A Helical Minibinder on a Bacterial Clan AA Aspartic Protease

The surface covered on this bacterial clan AA aspartic protease consisted mostly of strands, with exposed nonpolar side chains and backbone bordered by charged residues. Two helices of a 77-residue minibinder lay across it.

Target sequence: MFLKGHITEDLEPILNDLFILGKSGSKLPLHAILDTGFNGELALPMKLKSSSQLSPLGVKSFELANGQIVQQEIFLATLLIDKKRFPVEATLTHSTTALIGMELIRNRVSIFNLKTNKISVR

Starting binder: MEREEFSEKFLRAIDKYLKDPDHKEVLKRLLRDFKKGDDPEEGLKRFLRAVYEIAGDNNLPELAEAFKKIEDEYLKQ

Modelled complex:
């Protein structure tokens, strides 16, 4: 089992027990959604930027739905999942909710069970 | 052609010098921006920065040396 989560009354697929590595080596809890509409790996809330262990990698261009091209800073970060460290590419978001995207689960089976309100990624 | 050739060189170096499968996976994901991305030069920069960061964090000087040689060869094109 790679990731576990639950589906809220508002149909938000929230991941359980997800953390990011902090600058002091601490575990910083993430309130994160598994978002099939996000093609990256991690979108990290801006409020966690200063406390997280991030390594700048440069910038990447993204096309918005309206056709505009924007650039975002890209970082190497470390997710902590079930006592394991997973290095990931991260962008920043102004939301307080982190996003886990399709790139992180690309080679895995994901199940969204709306009868039991459970999420699993194997 | 050059992107494909050098992508293969980078992939072989990832497999040769890294043992941690999670480091291999993140580097292979970043390499796709060089191999298939719209901006291969920026993709390569992000990829190599991640390689050197992982090499430093994990005390893997042979990884850093191998990738520097491949980078130098690519930039001479």

The binder's second helix ran past target F86, P87 and V88 toward E103 and R106. Its third helix followed the target strand from S55 to K60 and reached I74 and L76. Each variant was compared with the template, the best design up to that point. All structures and effects on binding were computed, resting on a prediction model's assessment of the interface rather than on measurement.

1. The swap of E to D at position 42 was predicted to diminish binding greatly. Binder E42 had only grazed target V59, yet with the shorter acid the model could not place the binder reliably. So faint a contact did not explain the loss, and glutamate stayed.

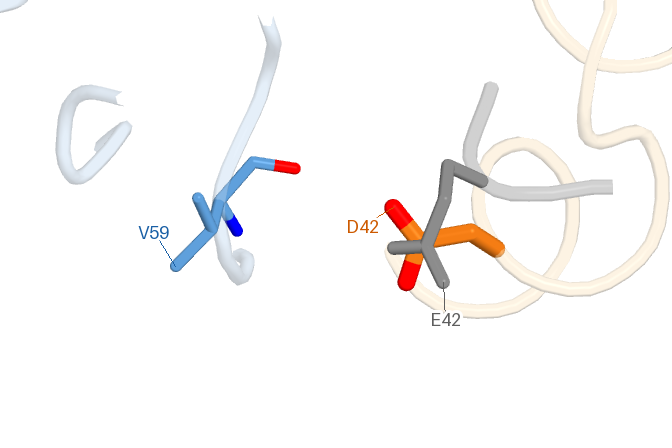
E to D at position 42 beside target V59, with the old side chain gray, the new one orange and target residues blue. Here and below, any dashes link polar atoms that lie close in one sampled model; only those that persist from model to model count as bonds in the text.

2. Changing E to Y at position 25 was expected to enhance affinity. The glutamate, on the second helix, had merely brushed target N107, whereas the tyrosine hydrogen-bonded to the backbone of target E103. Its rigid ring probably delivered a hydrogen-bond donor where the acid could offer none. This variant became the template.

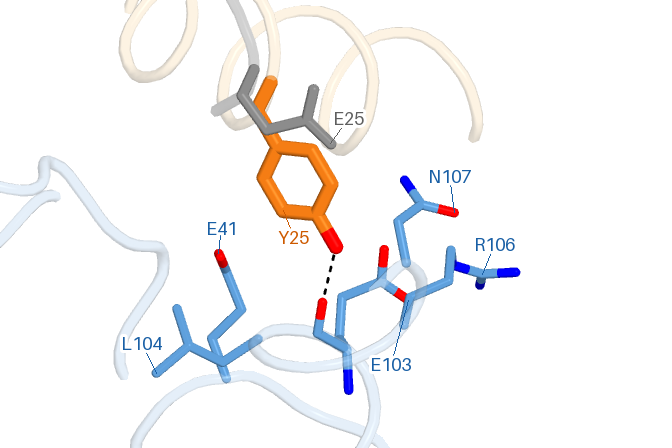
E to Y at position 25, with target E103, L104, R106 and N107.

3. A variant with D to E at position 22, Y to F at 25 and R to H at 49 was far less likely to bind, by the model. No dependable pose emerged. In the template, binder D22 had paired with target K84, Y25 had bonded to target E103, and R49 to the backbone of target L57. Phenylalanine lacks the tyrosine's hydroxyl, a plausible cost, but the swaps could not be judged separately. All were dropped.

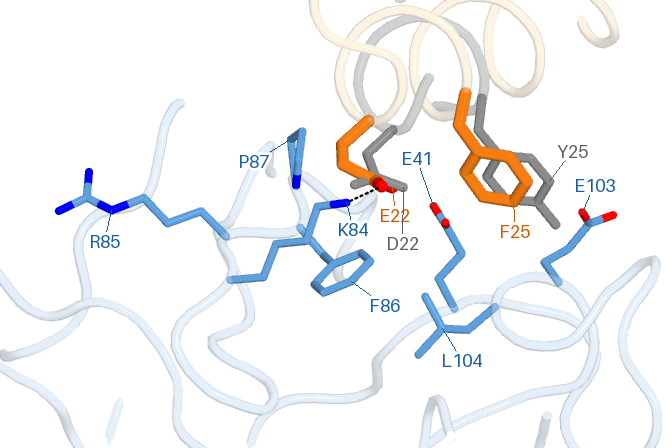
D to E at position 22 and Y to F at 25, with target K84, F86, E103 and L104.

4. Combining D to E at position 22, R to N at 32 and D to H at 33 was predicted to destabilize the complex severely, and the template stood. Binder R32 and D33 had formed salt bridges with target E103 and K60, respectively. Removing both charges may have undone that pairing, although the binder's placement was too uncertain to show it.

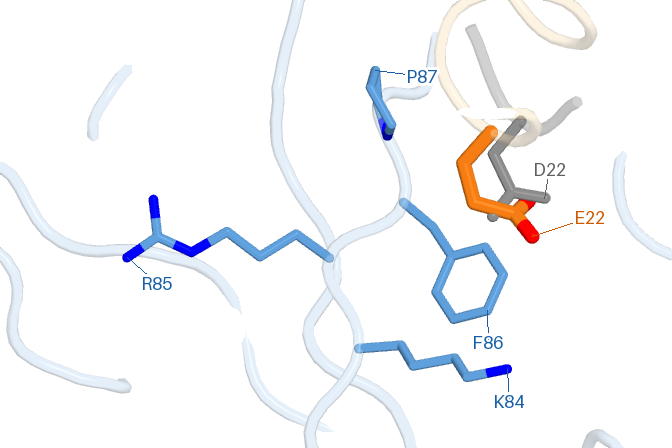
D to E at position 22, with target K84, R85, F86 and P87.

5. With R to Y at position 46, the binder was predicted to bind much worse. This third-helix arginine had lain against target L57, K60 and I74 while hydrogen-bonding to the backbone of target V59. A stiff ring presumably could not follow the same path, and no convincing complex was modelled. Arginine was kept.

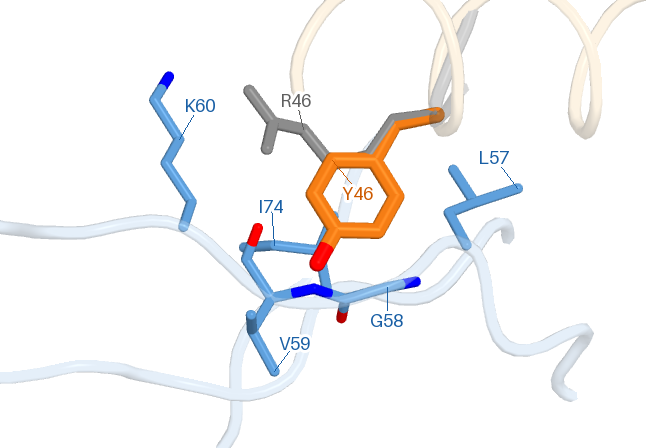
R to Y at position 46, laid onto the template's pose, with target L57, V59, K60 and I74.

6. The swap of R to N at position 49 was predicted to boost binding. Asparagine preserved both the packing on target L57 and the hydrogen bond to its backbone, so a short amide evidently sufficed. Meanwhile binder E42 settled against target V59 and gained hydrogen bonds to the side chain and backbone of target S61. The benefit may have come from this closer seating of the third helix. N49 entered the template.

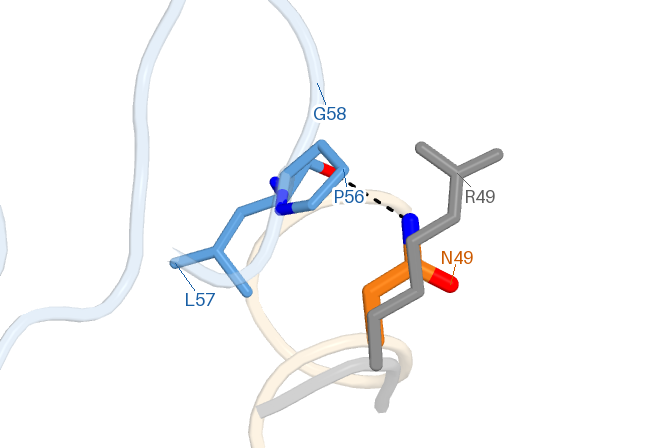
R to N at position 49, with target P56, L57 and G58.

7. Replacing R with M at position 46 was expected to reduce affinity sharply. Methionine still touched target L57, K60 and I74, and avoided the arginine's like-charge approach to K60, but lost contact with target G58 and V59, including the backbone hydrogen bond. Binder E42 also exchanged its bonds to target S61 for one to V59. Nonpolar packing apparently could not replace the arginine's polar tip, and the swap was discarded.

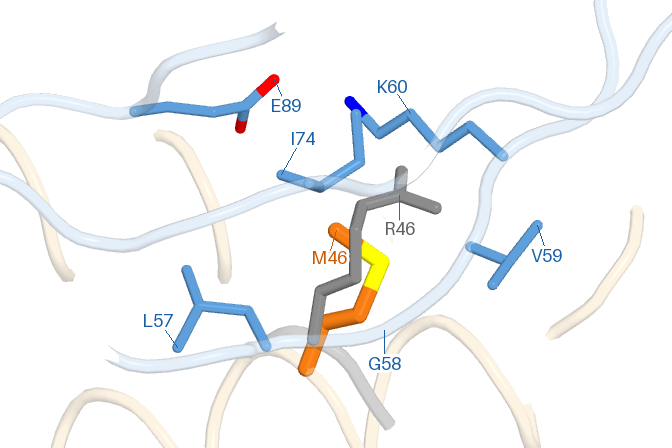
R to M at position 46, with target L57, G58, V59, K60 and I74.

8. Together, Y to F at position 25, R to F at 29 and E to H at 42 were predicted to diminish binding greatly. The swaps put at risk the binder's hydrogen bond to target E103, its salt bridge with target E89 and its bonds to target S61, respectively. With no trustworthy pose, the loss could not be apportioned, and none was retained.

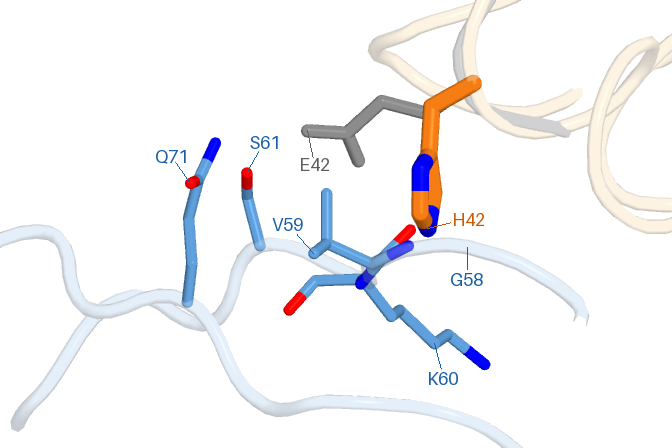
E to H at position 42, laid onto the template's pose, with target V59, K60 and S61.

9. The swap of R to Y at position 46, now on the template carrying N49, again left the binder far less likely to bind, by the model. The arginine had lain along target L57 through K60, whereas the tyrosine variant found no reliable position. As with methionine, losing the bond to the backbone of target V59 was a likely cause. The template was unchanged.

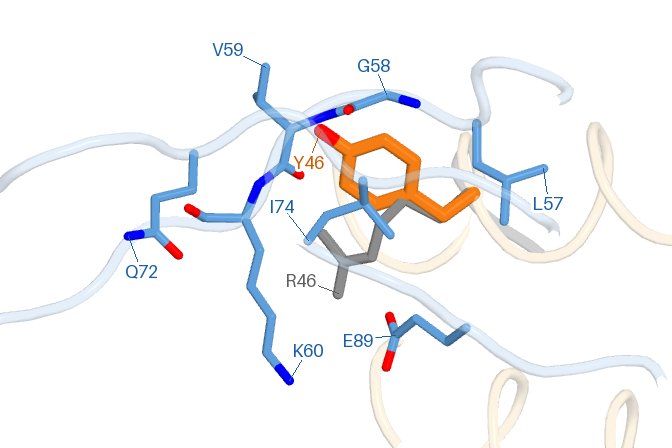
R to Y at position 46, laid onto the template's pose, with target L57, G58, V59, K60 and I74.

10. Pairing H to F at position 23 with N to L at 58 was predicted to stabilize the complex. Phenylalanine rested on target P87, as histidine had, and a less polar ring may suit proline better. Position 58 made no lasting target contact in either form. Binder Y25 added a hydrogen bond to target E103, and binder I54 packed against target L76. Both swaps were carried forward, their separate contributions unknown.

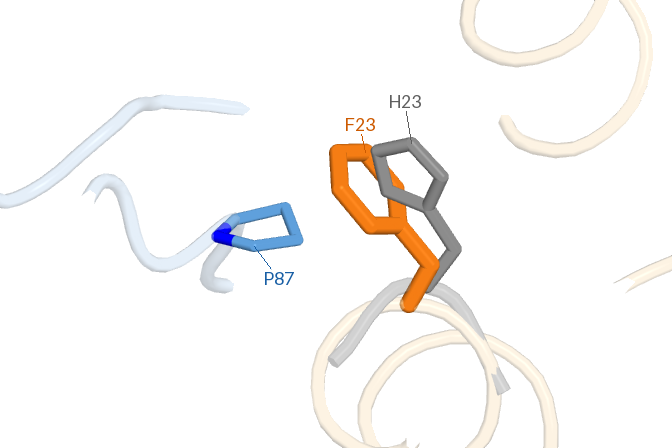
H to F at position 23, with target P87.

11. The variant with R to K at position 29 was predicted to bind worse. Arginine had formed a salt bridge with target E89, and lysine formed them with target E41, E89 and E103. However, binder Y25 lost its bond to the E103 backbone, and binder L30 left target E89. Exposed salt bridges often yield little, and these seemingly did not repay the disturbance to their neighbors. The swap was set aside.

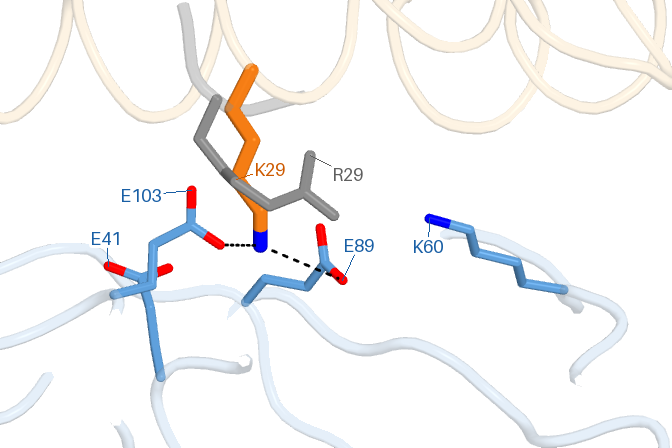
R to K at position 29, with target E41, K60, E89 and E103.

12. Swapping R to Q at position 29 and E to T at 42 was expected to reduce affinity drastically. The model settled on no clear arrangement. Glutamine could not keep the salt bridge with target E89, and threonine may have been too short to reach target S61, but neither effect was isolated. The template remained.

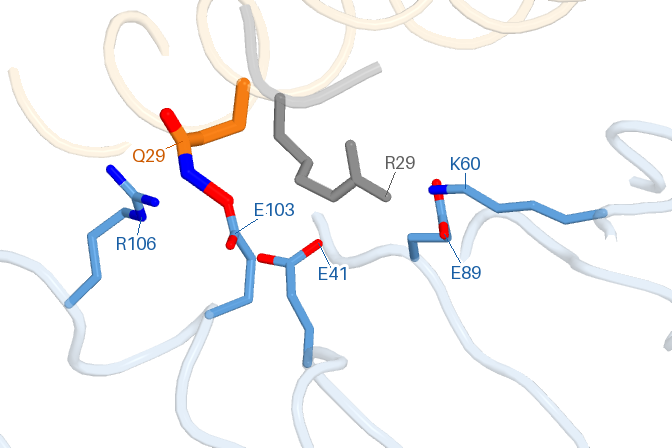
R to Q at position 29, with target E41, K60, E89 and E103.

13. A variant carrying R to M at position 32, E to V at 53 and I to F at 54 was less likely to bind, by the model. Methionine gave up the salt bridge with target E103. Valine still touched target S55 and L76 but could not hydrogen-bond to the serine, while phenylalanine extended from L76 to target P87. Binder Y25 also shifted from the E103 backbone to target R106. The polar losses may have outweighed the added packing, and the set was dropped.

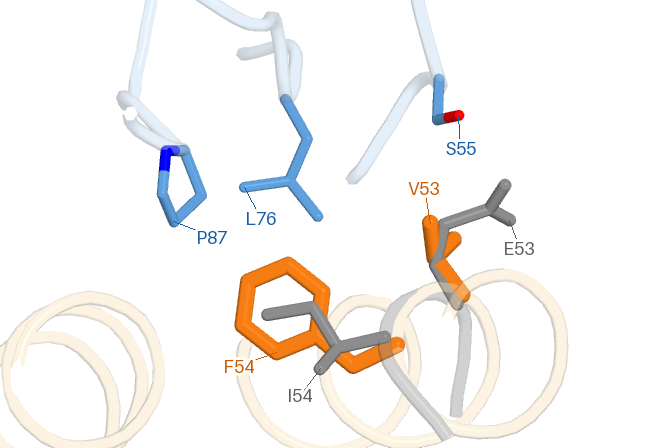
E to V at position 53 and I to F at 54, with target S55, L76 and P87.

14. The combination of R to H at position 32, N to E at 49 and A to L at 50 was predicted to destabilize the complex severely and was not kept. Binder R32 had paired with target E103, while N49 and A50 had sat against target L57. Glutamate cannot normally donate a hydrogen bond, and leucine might have crowded L57, but without a credible pose these remained conjectures.

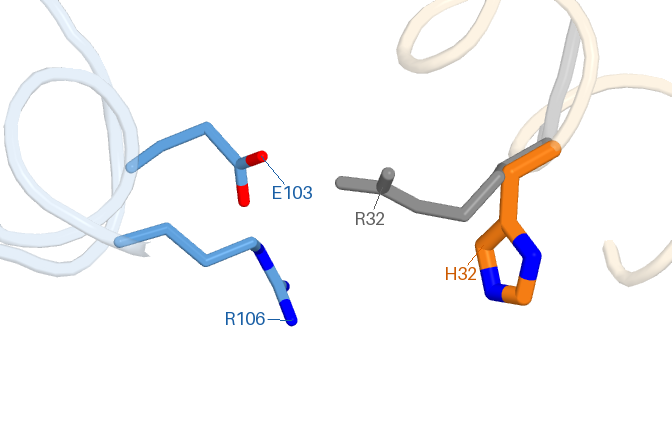
R to H at position 32, laid onto the template's pose, with target E103 and R106.

15. Changing D to E at position 22, R to G at 29 and D to I at 57 was predicted to boost binding. The longer acid stayed on target F86 and reached target K84 for a salt bridge. Glycine surrendered the bridge to target E89 but ended a like-charge approach to target K60, and isoleucine just brushed target L76. Binder Y25, perhaps given room, packed on target L104 and bonded to its backbone while retaining its bond to the E103 backbone. All three swaps joined the template, with no single one demonstrably responsible.

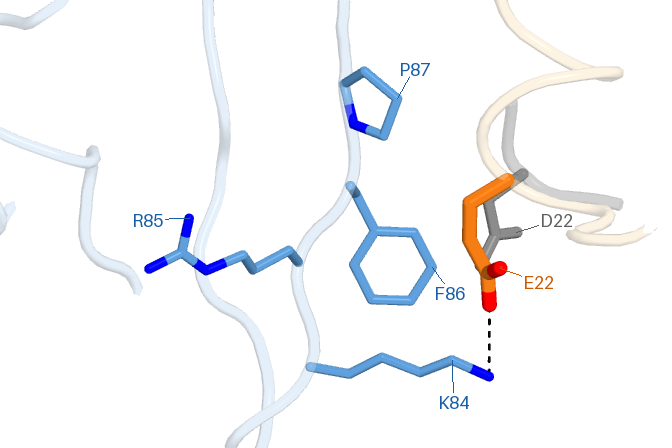
D to E at position 22, with target K84, R85, F86 and P87.

16. With V to F at position 26 and Y to L at 52, the binder was predicted to bind far worse. Valine had rested on target P87 and V88, and phenylalanine additionally reached target L76 and E89. Yet binder Y25 lost its hold on target L104, and binder E42 left target V59, suggesting that the ring displaced the helices. Position 52 had no persistent target contact either way, though an effect on the binder's fold could not be excluded. Neither swap was adopted.

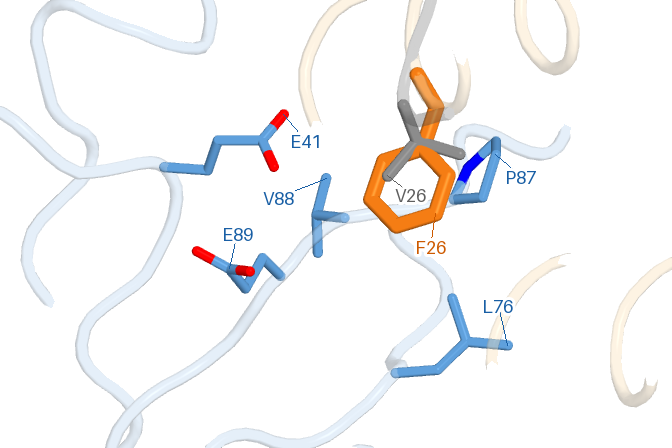
V to F at position 26, with target L76, P87, V88 and E89.

The best design was variant 15, predicted to bind far better than the starting binder, with a confidently modelled interface. It had acquired E22, F23, Y25, G29, N49, I57 and L58.

Final binder: MEREEFSEKFLRAIDKYLKDPEFKYVLKGLLRDFKKGDDPEEGLKRFLNAVYEIAGILNLPELAEAFKKIEDEYLKQ

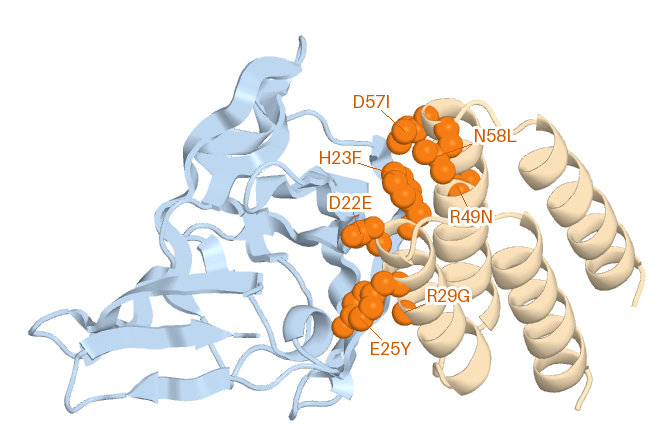
The final complex, with the target pale blue, the binder pale orange and side chains that differ from the start as orange spheres.

The predictions favored a binder that hydrogen-bonded to this target's exposed backbone. Single swaps supported tyrosine at binder position 25, facing target E103 and L104; glutamate at 42, reaching target S61; arginine at 46, along target V59; and asparagine at 49, against target L57. Less directly, they favored an aromatic ring at binder position 23 on target P87, compact nonpolar side chains at 26, 50 and 54, and glutamate at 53 for target S55. Binder E22, R32 and D33 supplied charges complementary to target K84, E103 and K60, while position 29 could do without a side chain. The changes to avoid were shortening binder E42, replacing R46 with tyrosine or methionine, and, more tentatively, adding bulk or salt bridges that pulled Y25 off the target backbone.